Nanobody substitutions against a Bdellovibrionales NUDIX protein

An arginine on a strand of the target, a NUDIX domain-containing protein from Bdellovibrionales, offers a binder two things: a positive charge to pair with and a long side chain to lean against. Our binder is a nanobody (VHH).

Target sequence: MKSKDKYRRGVCGIFLAQDGLVLLGERQGQAGQWQFPQGGMEDGETIVEALHREMDEEVGIRKITILRQTEEWIAYNFPEGLFKKTHFIGQQHIYFVLDGSKIVAESIKERDEFARFAWFTPQQAYDRIVHWKKAAYLEALGLLGFPIKA

Starting nanobody: QVQLVETGGGLVQAGGSLRLSCAASGRTISDLAMAWFRQAPGTEREFVALIFLDGFTFYADSVKGRFVISRDNDKNMAYLQMNSLKSEDTAIYYCGAADVEKLRGIIVRGDNYYWGQGTQVTVSS

The predicted pose of the binder on its target:
């Protein structure tokens, strides 16, 4: 119980297009830093309630269809010294594959967290993610059936 | 509300096969994740296999390569093909269904599932 409180619980959304591409957002103010949309759970939310709220907030998508998800929380540690304002030592997410077949990435407006969105292969998502999240992405994408080489 | 009824259990020799069926009623399974769990005497109920809405499957390590979960949405059925059975597979097998939009916890813990009453599988040496 107490060890679970060291990792902030959240959700990560992987919108999947028919051609196998996945949606990434470029972090606001950090050109070249692309990641899956994600966010933390709020007090009293279920995992799925957090998913709906976060995809609306982060991507502007209100109608989501959950296709599959990871069966366990997948954690990463924050880099030493980078996130000193929190008592958490890292984050843990349930990763969801969502139907992205009707999304037009270039029509998604700028959001608080993400400046713009684009489609990438799952391998590119792994290759482009910051190094301290790579192990989590490898585990999540592997569990969700995406072919990834480390 | 969905009602789940398992059939196909029984006695089988080690190395043999069984096919479990789960008939759903009251609601279509097309928007449900379908799963099998099992419980041996003196143990907690444990996850066996899950099939998601998009047909993607996930298995417990102990059954990978031997068991195959499937679904037939038109017939409102889920199935578990169990091959190369071992004595440690002896358990009551439960069909479960999850409305993924109403889950409160992680999907493989079985929280807030609809459950069948179970069917006994006994694997003899």
């Amino acid at each position: 119980m107490k060890s679970k409180d060291k990792y902030r619980r959240g959700v990560c959304g992987i919108f999947l297009a028919q051609d196998g591409l996945v949606l990434l957002g470029e972090r606001q103010g950090q050109a070249g830093q692309w990641q899956f949309p994600q966010g933390g759970m709020e007090d009293g939310e279920t995992i799925v309630e957090a998913l709906h709220r976060e995809m609306d907030e982060e991507v502007g998508i209100r109608k989501i269809t959950i296709l599959r998800q990871t069966e366990e929380w997948i954690a990463y540690n924050f880099p030493e010294g980078l996130f000193k304002k929190t008592h958490f030592i890292g984050q843990q997410h349930i990763y969801f594959v969502l139907d992205g077949s009707k999304i037009v990435a270039e029509s998604i407006k700028e959001r608080d967290e993400f400046a713009r969105f684009a489609w990438f292969t799952p391998q590119q998502a792994y290759d482009r993610i910051v190094h301290w999240k790579k192990a989590a992405y490898l585990e999540a994408l592997g569990l969700l059936g995406f072919p990834i080489k480390a | 509300q969905v009602q789940l009824v398992e059939t196909g259990g029984g006695l089988v020799q080690a190395g043999g096969s069984l096919r479990l069926s789960c008939a759903a009623s009251g609601r279509t399974i097309s928007d449900l994740a379908m799963a099998w769990f099992r419980q041996a005497p003196g143990t907690e109920r444990e996850f066996v296999a899950l099939i998601f809405l998009d047909g993607f499957t996930f298995y417990a390590d102990s059954v990978k390569g031997r068991f195959v979960i499937s679904r037939d949405n038109d017939k409102n059925m889920a199935y578990l093909q169990m091959n190369s059975l071992k004595s440690e597979d002896t358990a009551i097998y439960y069909c479960g269904a999850a409305d993924v939009e109403k889950l409160r916890g992680i999907i493989v813990r079985g929280d807030n599932y609809y459950w069948g009453q179970g069917t006994q599988v006994t694997v003899s040496s």

Numbering runs sequentially along each chain, with no antibody scheme. Every structure and outcome here comes from a computer's prediction of the interface, and none has been measured.

That arginine is Arg68. In the starting binder's CDR2, Asp54 forms a salt bridge with it, Phe52 and Phe56 lie against it, and Phe58 meets target Glu71. In CDR3, Val100 touches target Ile66, Glu101 hydrogen-bonds to target His52, and residues 106 to 108 cover target Gln69, Glu71, Trp73 and Ile94. This design is our first running best.

1. What does Leu53Tyr/Asp54Arg do in CDR2? The variant ranks far lower and cannot be placed reliably. Leu53 only grazes target Ile66 and Leu67, whereas Asp54 pairs with Arg68. Facing one arginine with another plausibly causes repulsion, though the tyrosine may share the blame.

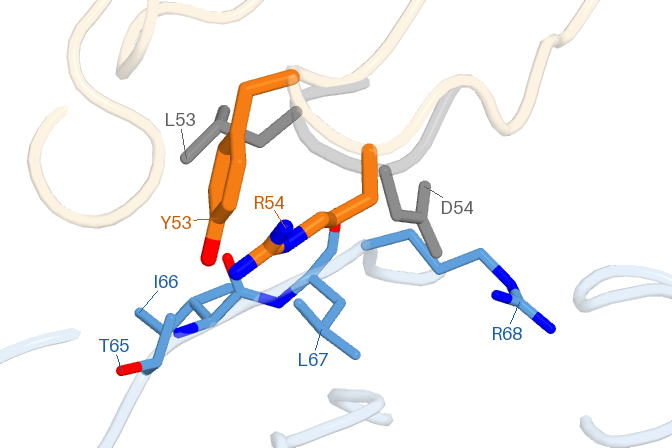
Leu53Tyr/Asp54Arg laid onto the earlier pose, with old side chains gray, new ones orange and target residues Thr65 to Arg68 blue. Dashes in these pictures mark polar contacts in a single prediction; a bond that most other predictions lack is treated as absent in the text.

2. How does Ile107Tyr fare in CDR3? It is predicted to bind far worse. Ile107 rests against target Gln69, and with tyrosine no dependable pose emerges. The larger ring may be hard to accommodate in this design, but there are no new contacts to confirm that.

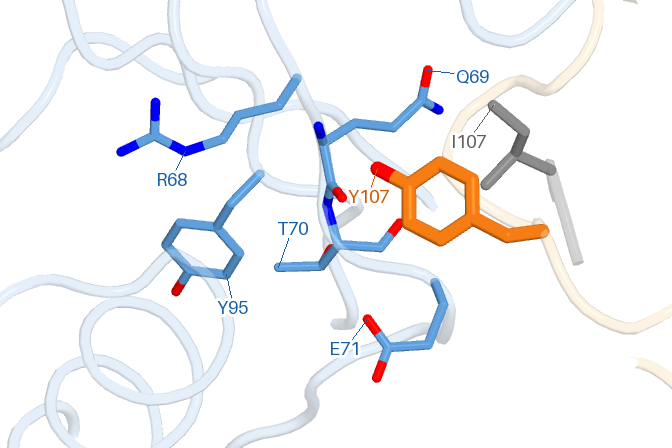
Ile107Tyr laid onto the earlier pose, near target Gln69 and Glu71.

3. What if Asp54Glu lengthens the acidic side chain? The design is far less likely to bind, by the model. Aspartate touches target Leu67 and bridges to Arg68, while glutamate leaves the pose uncertain. Since the charge is unchanged, reach and geometry probably matter too.

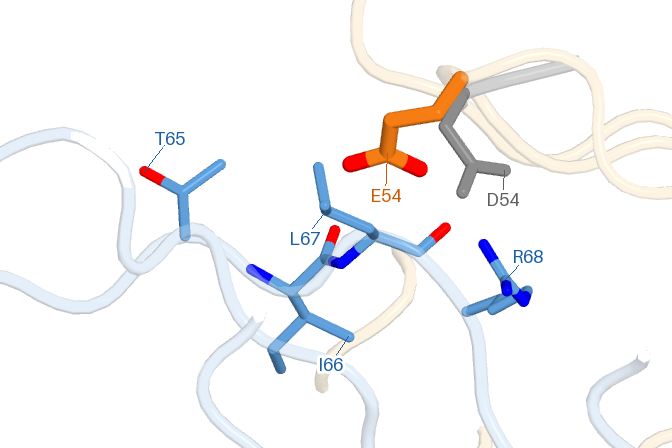
Asp54Glu laid onto the earlier pose, near target Leu67 and Arg68.

4. What comes of moving a methyl branch with Ile106Leu? The variant ranks higher and becomes the running best. Both side chains reach from CDR3 to target Trp73 and Ile94, so the contacts alone do not explain the gain. Leucine's shape may suit this hydrophobic patch better.

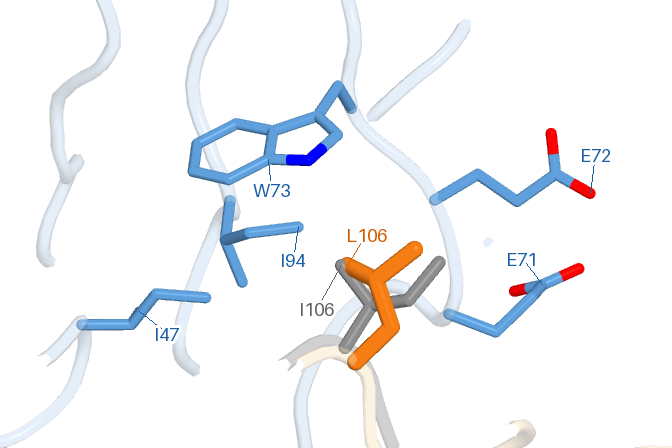
Ile106Leu with target Ile47, Trp73 and Ile94.

5. Where does Leu103Ala/Ile107Leu take us in CDR3? The pair is predicted to bind better, and both substitutions are carried forward. Residue 103 only brushes target Thr46 and Val48, before and after. Residue 107 shifts from target Gln69 to Glu71, adding a backbone hydrogen bond. Binder Leu50 and Phe52 also reach Glu71 and Phe56 reaches target Leu143, while Leu106 leaves Trp73. This trial alone cannot divide the credit.

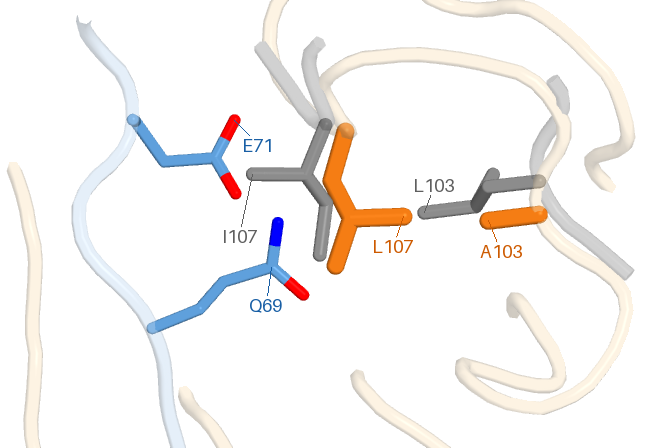
Leu103Ala/Ile107Leu with target Gln69 and Glu71.

6. What happens when Phe52Val/Val100Ile alters both loops? The design ranks far lower, with no trustworthy pose. In the running best, Phe52 spans target Arg68, Gln69 and Glu71, and Val100 meets target Ile66. Valine may be too small to replace the ring, or isoleucine may crowd its neighbour.

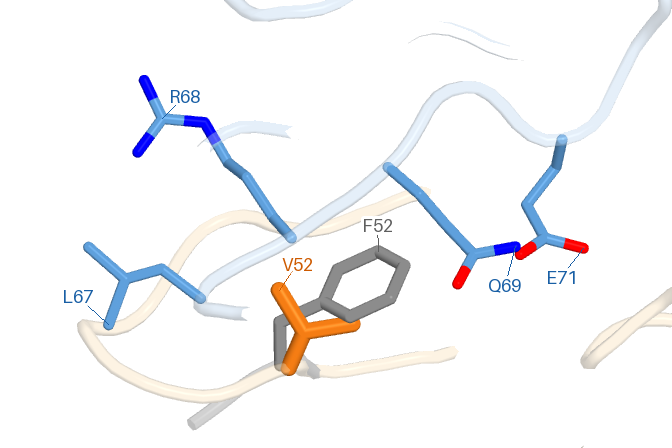
Phe52Val laid onto the earlier pose, near target Arg68, Gln69 and Glu71.

7. How about Phe56Ile in CDR2? It is less likely to bind, by the model. Phenylalanine covers target Arg68, Leu143, Leu144 and Gly145, and isoleucine keeps only Arg68. Binder Asp54 also loses Leu67. New contacts from binder Phe58 and Glu101 apparently do not make up for the ring's reach.

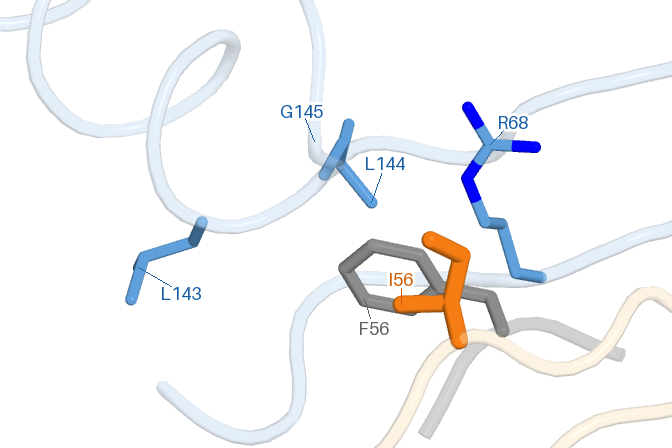
Phe56Ile with target Arg68, Leu143, Leu144 and Gly145.

8. What should we expect of Phe52Leu/Val108Ala? It is predicted to bind far worse, and its placement is unresolved. The ring beside target Arg68 is gone, as is the CDR3 valine side chain against Glu71. Alanine could in principle keep that valine's backbone hydrogen bond, so lost packing at either position is a likelier cause.

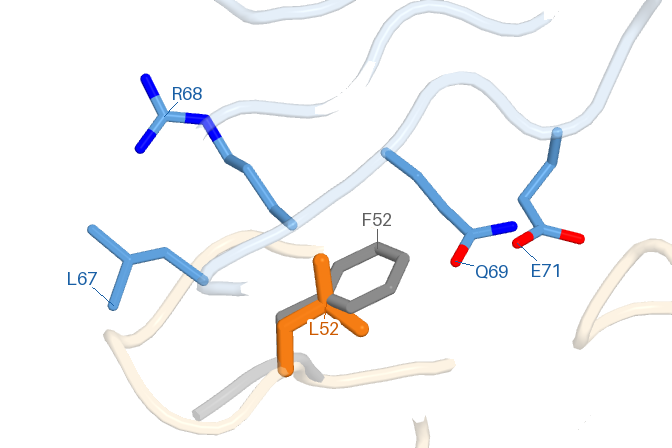
Phe52Leu laid onto the earlier pose, near target Arg68, Gln69 and Glu71.

9. What does a ring do at the start of CDR2, in Leu50Phe? The variant ranks far lower. Leu50 sits against target Glu71, and phenylalanine yields no convincing complex. Both are hydrophobic, which suggests a limit on size or shape.

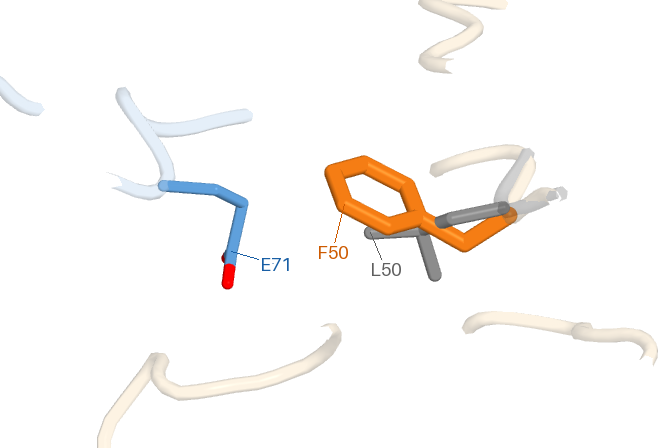
Leu50Phe laid onto the earlier pose, near target Glu71.

10. How does CDR3 respond to Val100Tyr/Leu106His? The design is far less likely to bind, by the model, and finds no reliable pose. Val100 touches target Ile66, and Leu106 touches target Glu71 and Ile94. Rings bearing polar groups may suit those isoleucines poorly, though neither substitution is tested alone.

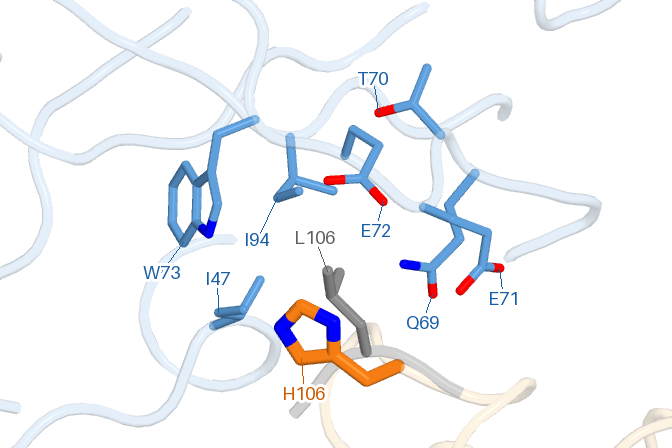
Leu106His with target Ile47, Glu71, Trp73 and Ile94.

11. What follows from Asp54Lys? It is predicted to bind far worse, with its position on the target in doubt. Aspartate lies against target Leu67 and Arg68 and complements the arginine's charge, which lysine would be expected to repel. Together with the glutamate result, this points to a need for a short acid.

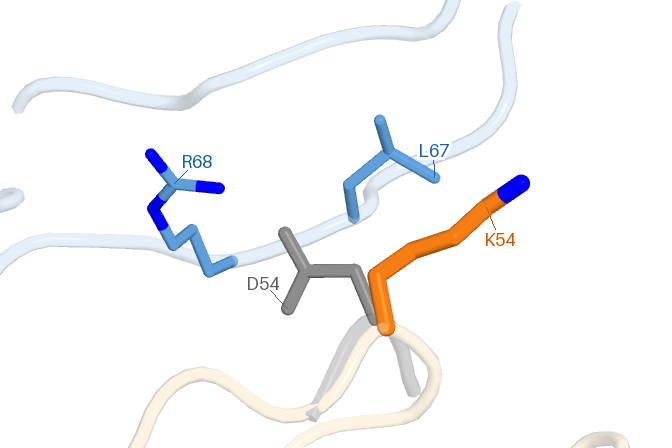
Asp54Lys laid onto the earlier pose, near target Leu67 and Arg68.

12. What if Phe52His exchanges one ring for another? The variant ranks lower. The binder's new histidine retains target Arg68 but loses Gln69 and Glu71. In CDR3, Leu106 picks up target Glu72 and Leu107 picks up Gln69, while Glu101 slips off Ile66. The smaller, more polar ring seems to cover this surface less well.

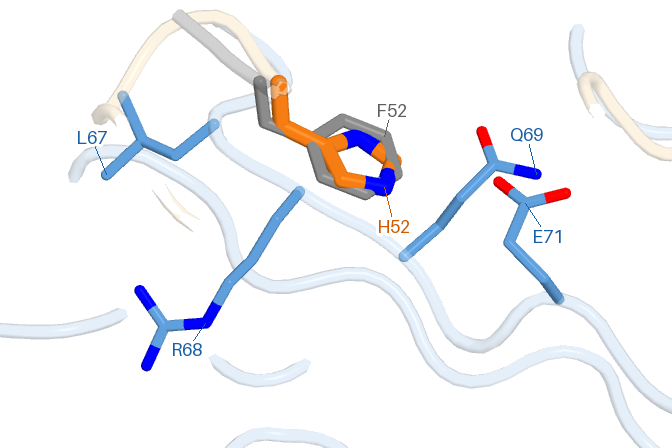
Phe52His with target Arg68, Gln69 and Glu71.

13. What does Phe58Arg bring to CDR2? The design is more likely to bind, by the model, and becomes the running best. Where phenylalanine leans on target Glu71, arginine forms a salt bridge with Glu72. Binder Glu101 gains a hydrogen bond to the Ile66 backbone, while Phe52 loses Glu71. A positive charge plausibly suits this acidic loop.

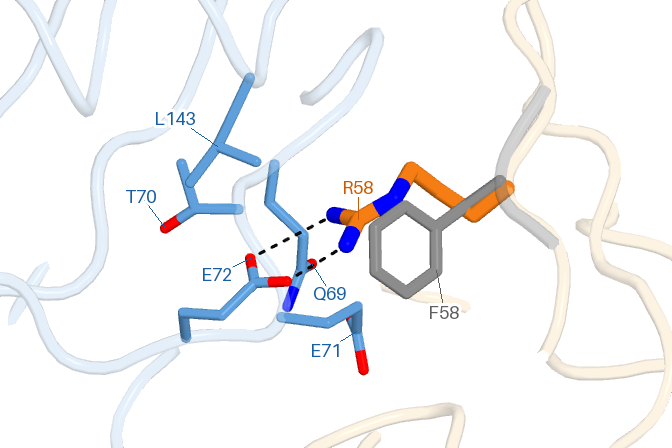
Phe58Arg with target Glu71, Glu72 and Leu143.

14. What happens when Leu107Ile restores the starting residue? The variant ranks far lower. Isoleucine keeps the backbone hydrogen bond to target Glu71 and also presses against that residue, while binder Leu50 loses touch with it. These small changes hardly explain so large a drop, but the trial isolates a preference for leucine over isoleucine here.

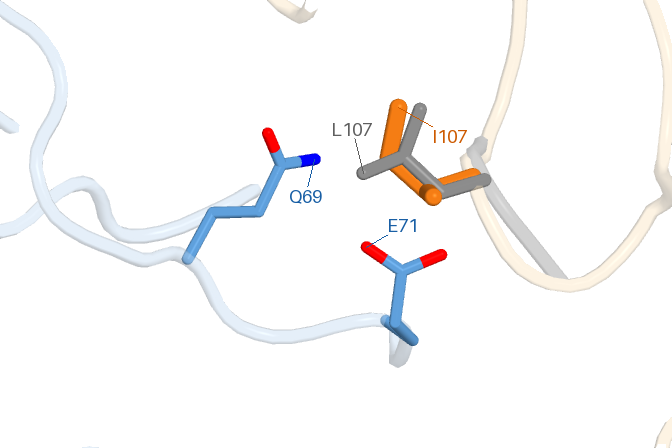
Leu107Ile with target Gln69 and Glu71.

15. And what of the combination Leu53Gln/Leu107Ile? It is predicted to bind far worse. Gln53 turns a glancing contact into a hydrogen bond with the target's Ile66 backbone, as binder Glu101 loses its own. Ile107 touches target Gln69 and Glu71 without the backbone bond. Because Leu107Ile is already costly alone, glutamine's effect remains unclear.

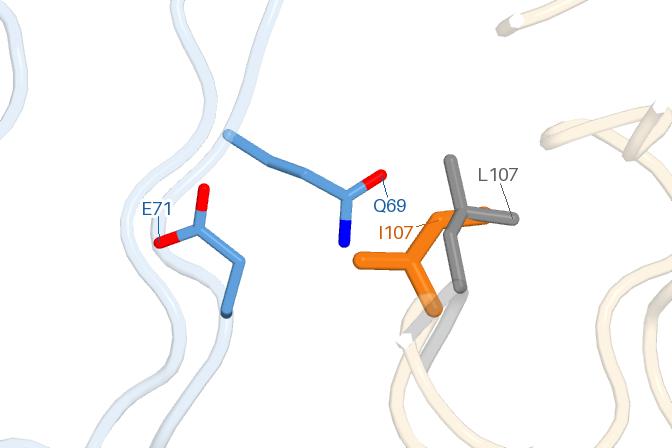
Leu107Ile in the double variant, with target Gln69 and Glu71.

16. How does Leu107Tyr compare? It ranks about the same, and the running best keeps leucine. Tyrosine preserves the backbone bond to target Glu71 and lies along Gln69 and Glu71, perhaps offsetting the Ile66 contacts that binder Val100 and Glu101 lose. Set beside trial 2, this suggests that tyrosine's effect depends on the surrounding sequence.

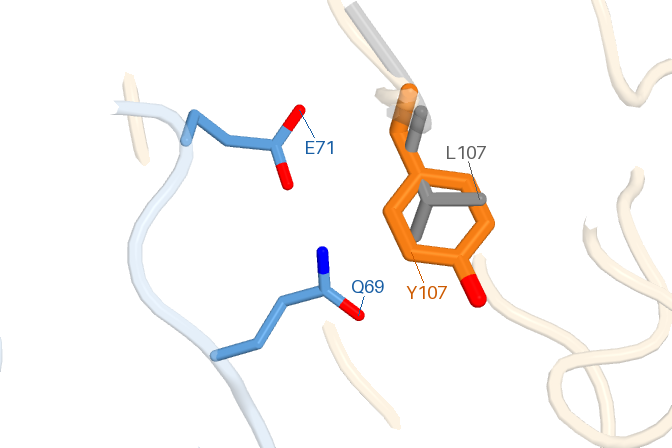
Leu107Tyr with target Gln69 and Glu71.

17. What is the effect of Arg104Asn in CDR3? The variant is about as likely to bind, by the model, and arginine stays. Either residue touches target Thr46, so the charge seems dispensable. Binder Glu101 loses its bond to the Ile66 backbone at little apparent cost.

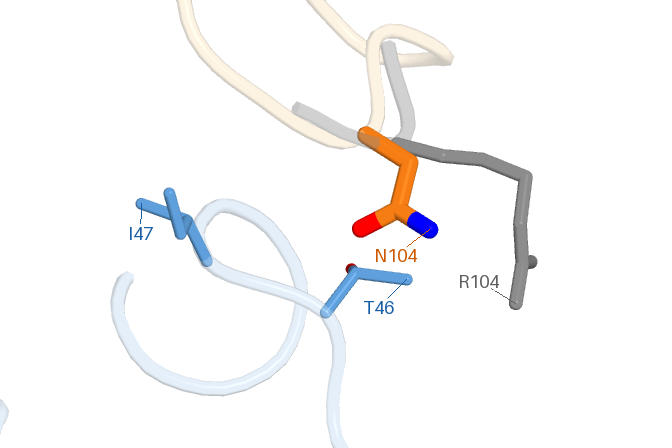
Arg104Asn with target Thr46 and Ile47.

18. What do we get from Phe56Val/Leu106His? The design ranks far lower and has no credible pose. Phe56 covers target Arg68, Leu144 and Gly145, while Leu106 nestles among target Ile47, Glu71 and Ile94. Shortening one and making the other polar may weaken both patches, in shares we cannot separate.

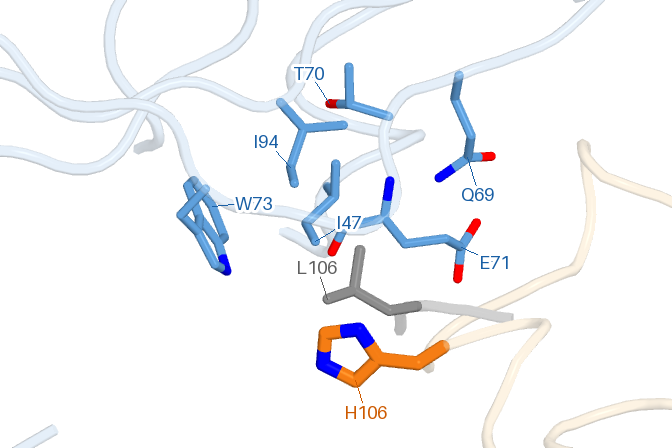
Leu106His with target Ile47, Glu71 and Ile94.

The best design overall comes from trial 13. It carries Phe58Arg/Leu103Ala/Ile106Leu/Ile107Leu and is predicted to bind far better than the start, with a confidently modelled interface.

Final nanobody: QVQLVETGGGLVQAGGSLRLSCAASGRTISDLAMAWFRQAPGTEREFVALIFLDGFTRYADSVKGRFVISRDNDKNMAYLQMNSLKSEDTAIYYCGAADVEKARGLLVRGDNYYWGQGTQVTVSS

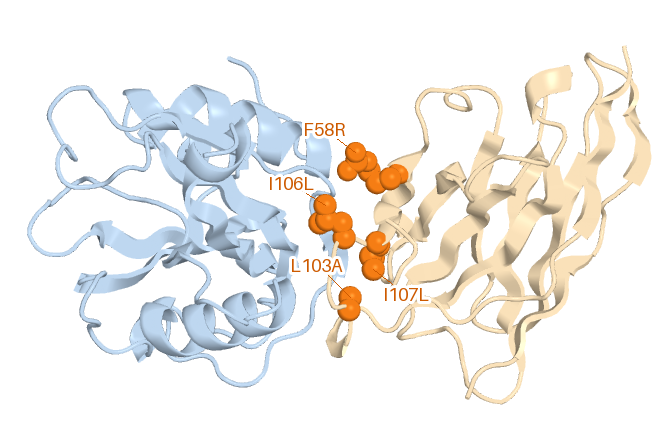
The final complex, with the target pale blue, the binder pale orange and side chains that differ from the start as orange spheres.

So what does this target want from a binder? In CDR2, the predictions favor a short acid, Asp54, paired with target Arg68 and flanked by phenylalanines at 52 and 56. They also favor arginine at 58, opposite target Glu72, and leucine at 50, against Glu71.

In CDR3, they favor leucine at 106, by target Ile47 and Ile94, and leucine at 107, where tyrosine does about as well in the final sequence. Binder residues 107 and 108 both make backbone hydrogen bonds to Glu71. Val100, Glu101 and Val108 belong to the modelled interface but are never changed alone, while position 104 accepts asparagine.

The predictions argue against a longer or positive side chain at 54, smaller replacements for the rings at 52 and 56, phenylalanine at 50 and isoleucine at 107. Histidine at 106 also looks unfavorable, though it appears only alongside other substitutions.